Interviewer: The target is an acetyltransferase, with this sequence: MEEPEEINEREVMEYYGYSGSFGVIKFYFRYLISWILQTMAKICPHYGISAKLQRMRGVKIGKHVYLGPGVQLDDLYPELVTIEDYVSIGMGTMIFVHSNPTCSPYLKTKYYPRDLKPVTVKSGAWIAPGSIILAGTTIGENSVVAAGSVVMKNVEPSTVVVGCPARVLKKLE

The starting minibinder has this sequence: SDEEEFREKLGKALQKFYEYVQVLIQSEYDDENGDDEARERTDKKAQEALEKFIDAAAEAIEALLKILERRR

All structures and binding effects discussed here are computed, not measured. What happens with A57V and I61M in the binder?

Designer: The pair is predicted to impair binding. Binder Ala57 rests against target Phe29, and binder Ile61 against target Ile25 and Phe29. The mutant cannot be placed reliably on the target, so there are no new contacts to compare. Crowding around Phe29 is possible, but neither substitution can be singled out. The starting design remains the baseline.

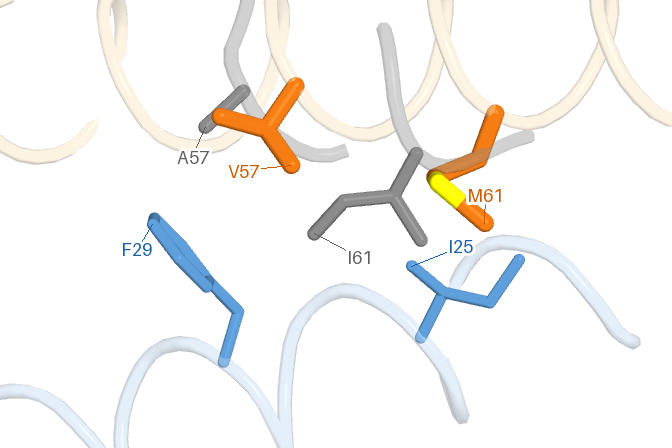
Binder substitutions A57V and I61M are shown near target Ile25 and Phe29, with old side chains gray, new ones orange and target residues blue. These views use one predicted model apiece and draw its polar contacts as dashes; some don't hold up in repeat predictions, and the text doesn't count them.

Interviewer: What about I54Q?

Designer: It scores far below the baseline and is dropped. Binder Ile54 lies against target Lys26 and Arg30, whereas the mutant has no dependable docked position. Lysine and arginine have long hydrocarbon stems, which probably suit isoleucine better than a polar amide.

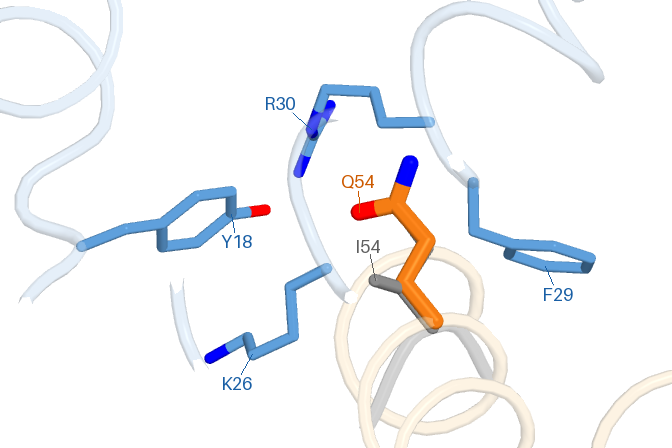
The I54Q mutant is overlaid on the earlier design's pose, beside target Tyr18, Lys26, Phe29 and Arg30.

Interviewer: How do E59K and E62Q fare together?

Designer: They are expected to enhance affinity greatly, and both enter the baseline. Binder position 59 still touches target Phe22, and position 62 still touches target Ile25. Binder Ile54 gains contact with target Phe29 and binder Asp55 with Phe22, while binder Glu28 stops packing against target Lys52. Removing negative charges beside a hydrophobic patch may help, though the two effects cannot be separated.

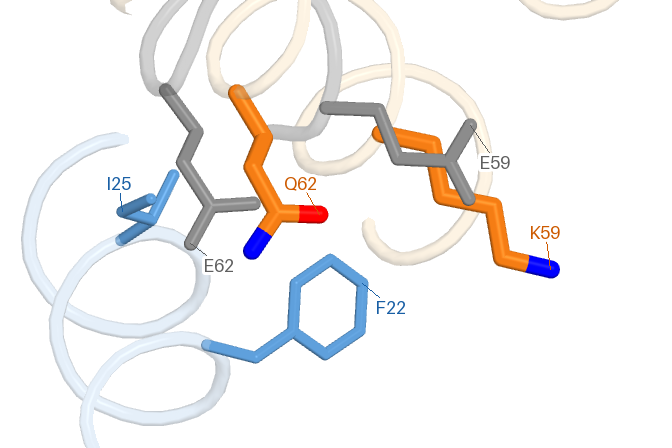
E59K and E62Q are shown with target Phe22 and Ile25.

Interviewer: And V23A with D43M?

Designer: That mutant is computed to be unfavorable, so the baseline stands. Neither valine nor alanine at binder position 23 holds a consistent contact. Binder Asp43 grazes target Lys60, and methionine grazes target Arg55 instead. The cost may be indirect: binder Ser27 loses a hydrogen bond to Arg55, and binder Arg39 loses a salt bridge to target Asp85.

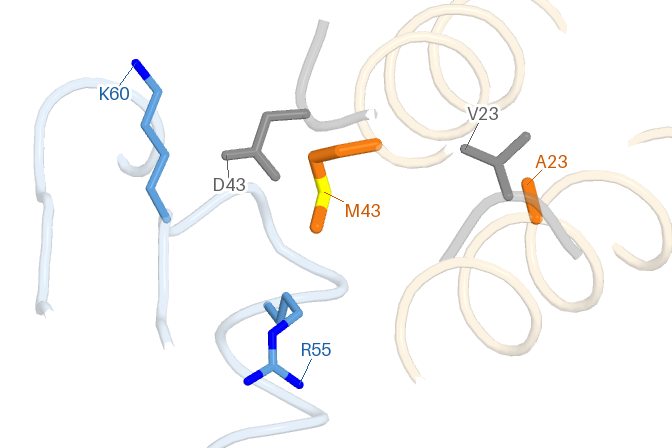
V23A and D43M are shown with target Arg55 and Lys60.

Interviewer: What comes of L24F, S27D and E28I?

Designer: Together they are predicted to improve binding, and all are carried forward. Binder Leu24 touches target Met56, while the larger phenylalanine also reaches target Lys52. Binder Asp27 turns serine's hydrogen bond with target Arg55 into a salt bridge. Binder Ile28 gives up glutamate's bridge to Lys52 and has no regular partner here, but binder Asp31 takes over that pairing. Broader packing and charge pairing plausibly outweigh the contacts lost, though no single substitution can claim the gain.

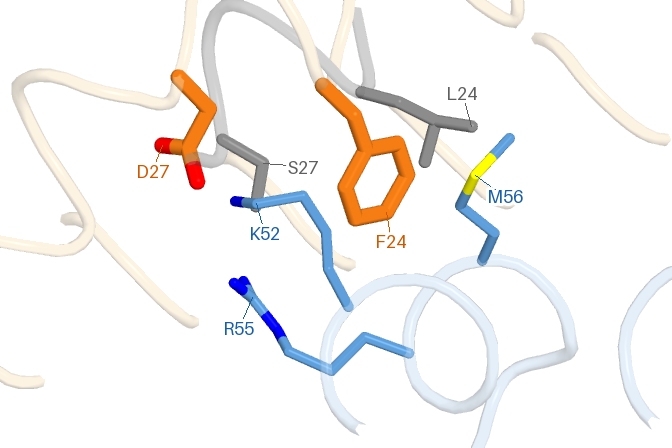
L24F and S27D are shown with target Lys52, Arg55 and Met56, with the old binder overlaid on the new pose.

Interviewer: What does Y20A do?

Designer: It is expected to reduce affinity, so tyrosine stays. Binder Tyr20 leans on target Met56 and hydrogen bonds to its backbone. Alanine, lacking both ring and hydroxyl, hardly reaches it. The bridge from binder Asp27 to target Arg55 also disappears, and new contacts elsewhere apparently do not compensate.

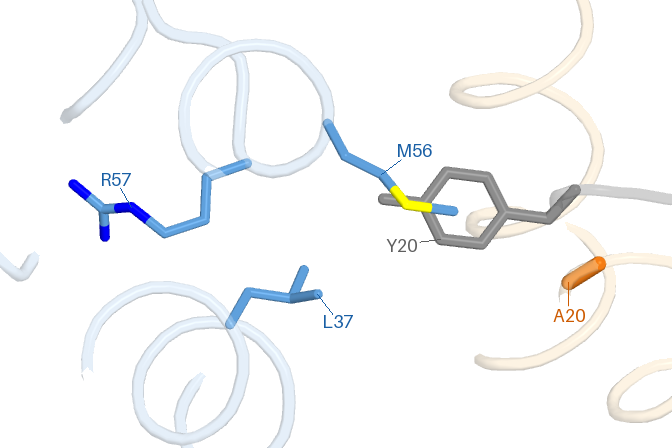
Y20A is shown with target Leu37, Met56 and Arg57.

Interviewer: How about I61R?

Designer: It scores below the baseline and is set aside. Like isoleucine, arginine contacts target Ile25 and Phe29. However, binder Phe53 loses Phe29, and binder Ala58 loses target Ile25 and Lys26. A long, charged side chain seems to unsettle the neighboring hydrophobic packing.

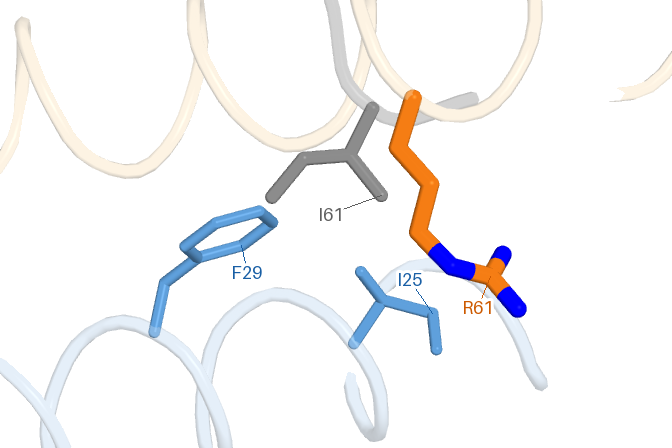
I61R is shown with target Ile25 and Phe29.

Interviewer: What is the prediction for L50Q?

Designer: It is predicted to be strongly deleterious and is not kept. Binder Leu50 only brushes target Arg30, Ile33 and Met56, while glutamine forms a hydrogen bond to the Met56 backbone. That bond may not repay the cost of taking an amide out of water and into largely nonpolar surroundings.

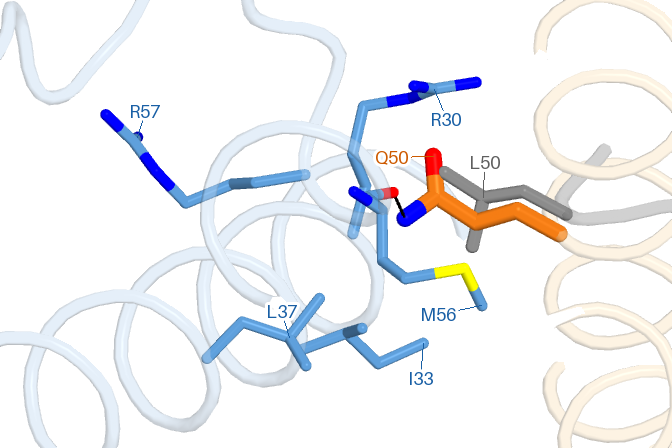
L50Q is shown with target Arg30, Ile33, Leu37, Met56 and Arg57.

Interviewer: And Q47H combined with A57E?

Designer: This mutant is computed to be highly unfavorable, leaving the baseline unchanged. Binder Gln47 hydrogen bonds to the backbone of target Met56, whereas histidine finds no lasting partner. Binder Glu57 still touches target Phe29 but brings a charge to its ring. Binder Ile61 also loses Phe29, and binder Gln62 loses target Ile25. Either substitution, or both, could be responsible.

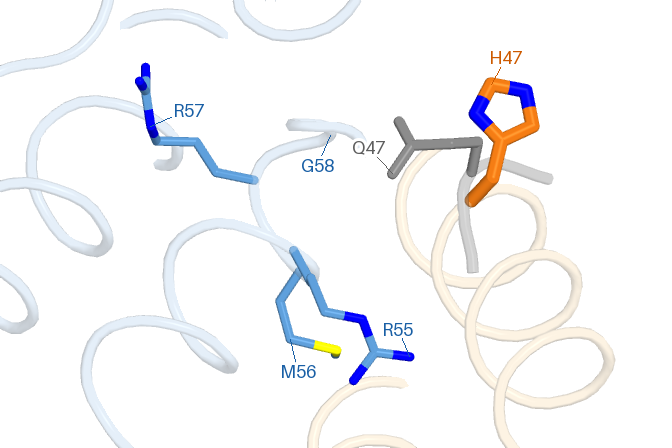
Q47H is shown with target Arg55, Met56, Arg57 and Gly58.

Interviewer: What happens with R39M?

Designer: It is predicted to be beneficial and joins the baseline. Binder Arg39 lies against target Arg55 and Lys63 and hydrogen bonds to the backbone of target Ile61 and Gly62, but its positive charge sits close to that of Arg55. Methionine gives up those bonds and settles against Gly62 and Lys63. It likely relieves repulsion while still providing a long side chain for packing.

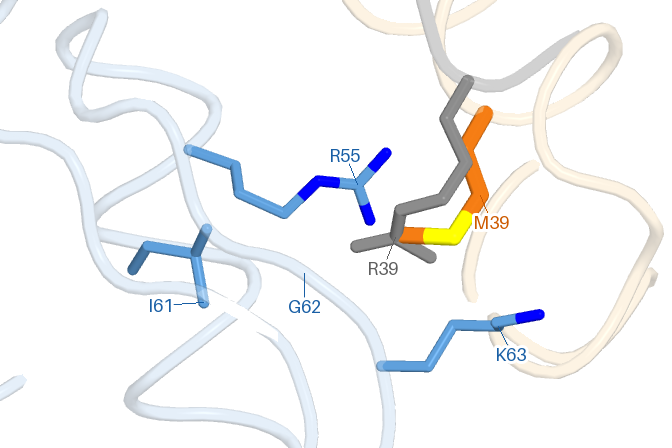
R39M is shown with target Arg55, Ile61, Gly62 and Lys63.

Interviewer: How does F24L with E32A compare?

Designer: It scores far below the baseline, and neither substitution is kept. Binder Phe24 spans target Lys52, Leu53 and Met56, but leucine reaches only Met56. Binder Tyr20 also loses its hold on Met56, and binder Asp27 its bridge to target Arg55. Binder position 32, in a loop, has no consistent contact either way. That points toward the missing ring, although E32A cannot be excluded.

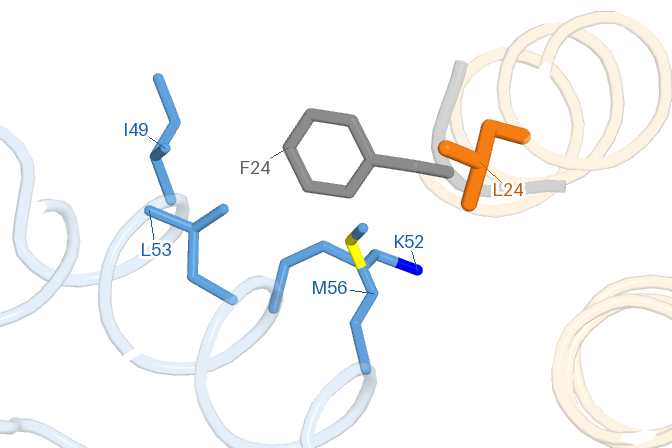
F24L is shown with target Ile49, Lys52, Leu53 and Met56.

Interviewer: What about K12R?

Designer: It is predicted to be roughly neutral, and the baseline keeps lysine. Neither side chain at binder position 12 steadily engages the target, and the positive charge is conserved.

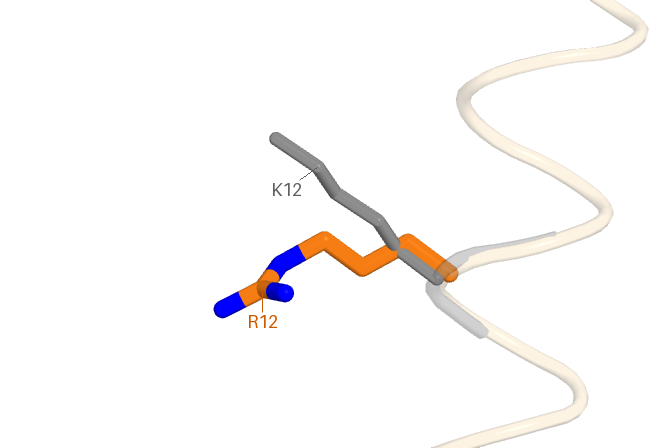
K12R is shown with no target residue near enough to draw.

Interviewer: What do Y18Q and L50Q do together?

Designer: They are expected to reduce affinity and are dropped. Binder position 18 has no regular target partner before or after. Binder Gln50 skims target Arg30, Ile33 and Met56, as leucine does, plus target Leu37, and binder Glu51 gains a salt bridge to target Lys26. These contacts do not explain the decline, though it fits a penalty for polarity at position 50.

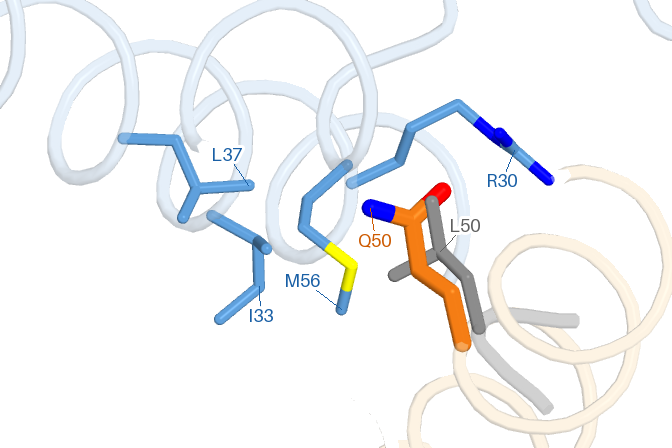
L50Q is shown with target Arg30, Ile33, Leu37 and Met56.

Interviewer: And L50Q, K52R and A57G in the binder?

Designer: The combination is predicted to impair binding, so the baseline holds. Binder Gln50 replaces leucine's light contacts with a hydrogen bond to the backbone of target Met56. The binder's own position 52 makes no persistent contact as lysine or arginine. Binder Gly57, without alanine's methyl group, scarcely meets target Phe29 and may also destabilize the helix. A new contact between binder Leu65 and target Ile25 appears insufficient to offset this.

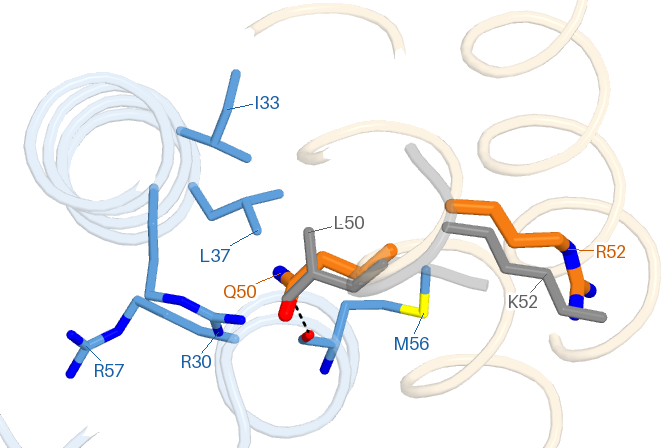
L50Q and K52R are shown with target Arg30, Ile33, Leu37, Met56 and Arg57.

Interviewer: How do E32A and M39E fare?

Designer: They are computed to be unfavorable and are not adopted. Binder position 32 again lacks a steady partner. Binder Glu39 trades methionine's packing against target Gly62 and Lys63 for a salt bridge with target Lys52. Despite some gains elsewhere, binder Tyr20 loses target Met56 and binder Asp27 loses its bridge to target Arg55. The new charge pair may pull the binder out of its earlier fit, but M39E is not tested alone.

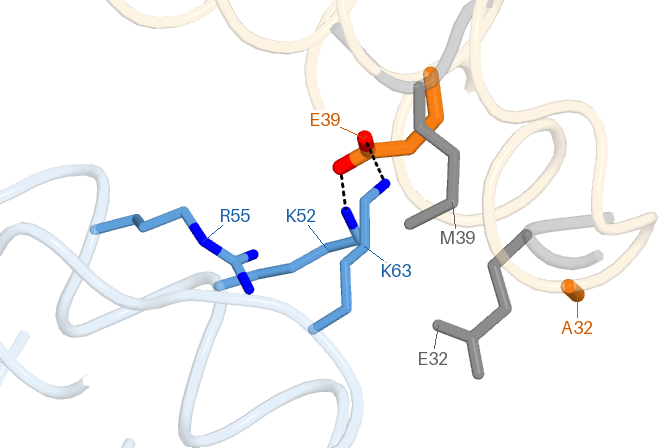
M39E and E32A are shown with target Lys52, Arg55 and Lys63, with the old binder overlaid on the new pose.

Interviewer: What about L50Q with just A57G?

Designer: This mutant scores below the baseline. Binder Gln50 again swaps leucine's glancing contacts for a bond to the backbone of target Met56, and binder Gly57 loses most of alanine's contact with target Phe29. The decline therefore does not require K52R, though glycine's own share remains uncertain.

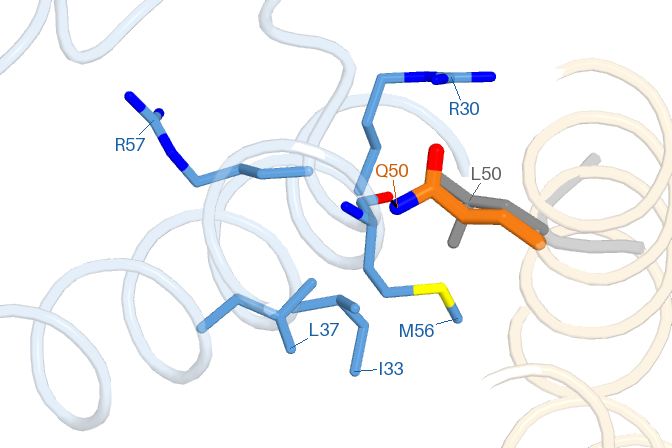
L50Q is shown among target Arg30, Ile33, Leu37, Met56 and Arg57.

Interviewer: Which design is best overall?

Designer: The one carrying L24F, S27D, E28I, R39M, E59K and E62Q. It scores far above the starting design, and its interface is predicted with confidence. Its sequence is: SDEEEFREKLGKALQKFYEYVQVFIQDIYDDENGDDEAMERTDKKAQEALEKFIDAAAKAIQALLKILERRR

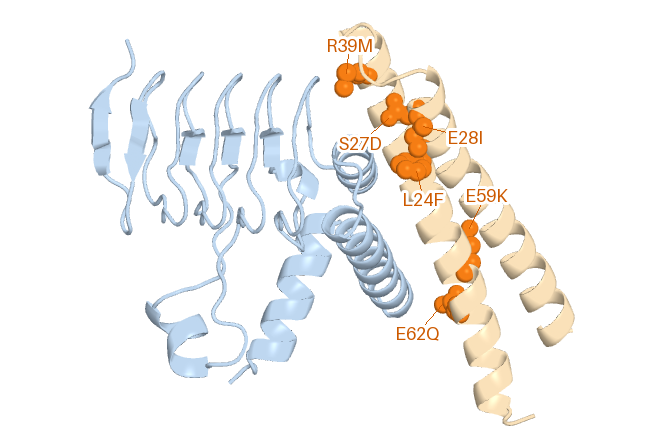
The whole final complex is shown with the target pale blue, the binder pale orange and side chains that differ from the start as orange spheres.

Interviewer: What does this target want from a binder?

Designer: The predictions favor covering two hydrophobic patches. Around target Met56, they favor aromatic side chains: binder Tyr20, with its hydrogen bond to the target backbone, and binder Phe24, with its broad reach. Binder Gln47 adds hydrogen bonds there, and position 50 prefers leucine to glutamine despite its faint contacts.

Along target Phe22, Ile25 and Phe29, they favor a nonpolar helical face made of binder Phe53, Ile54 and Ile61, with small alanines at 57 and 58. At its edge, binder Lys59 and Gln62 are jointly preferred to glutamates.

Around these patches, acidic binder residues meet basic target residues: Asp27 pairs with Lys52 and Arg55, Asp36 with Lys63, Asp43 with Arg55, Glu51 with Arg30, and Asp55 with Lys26. At binder position 39, however, uncharged methionine fares best of the residues tried.

The predictions argue against trimming the binder's aromatics, placing a positive charge beside target Arg55, or putting polar or charged side chains at binder positions 50, 54 and 61, and probably 57, even when a new hydrogen bond results.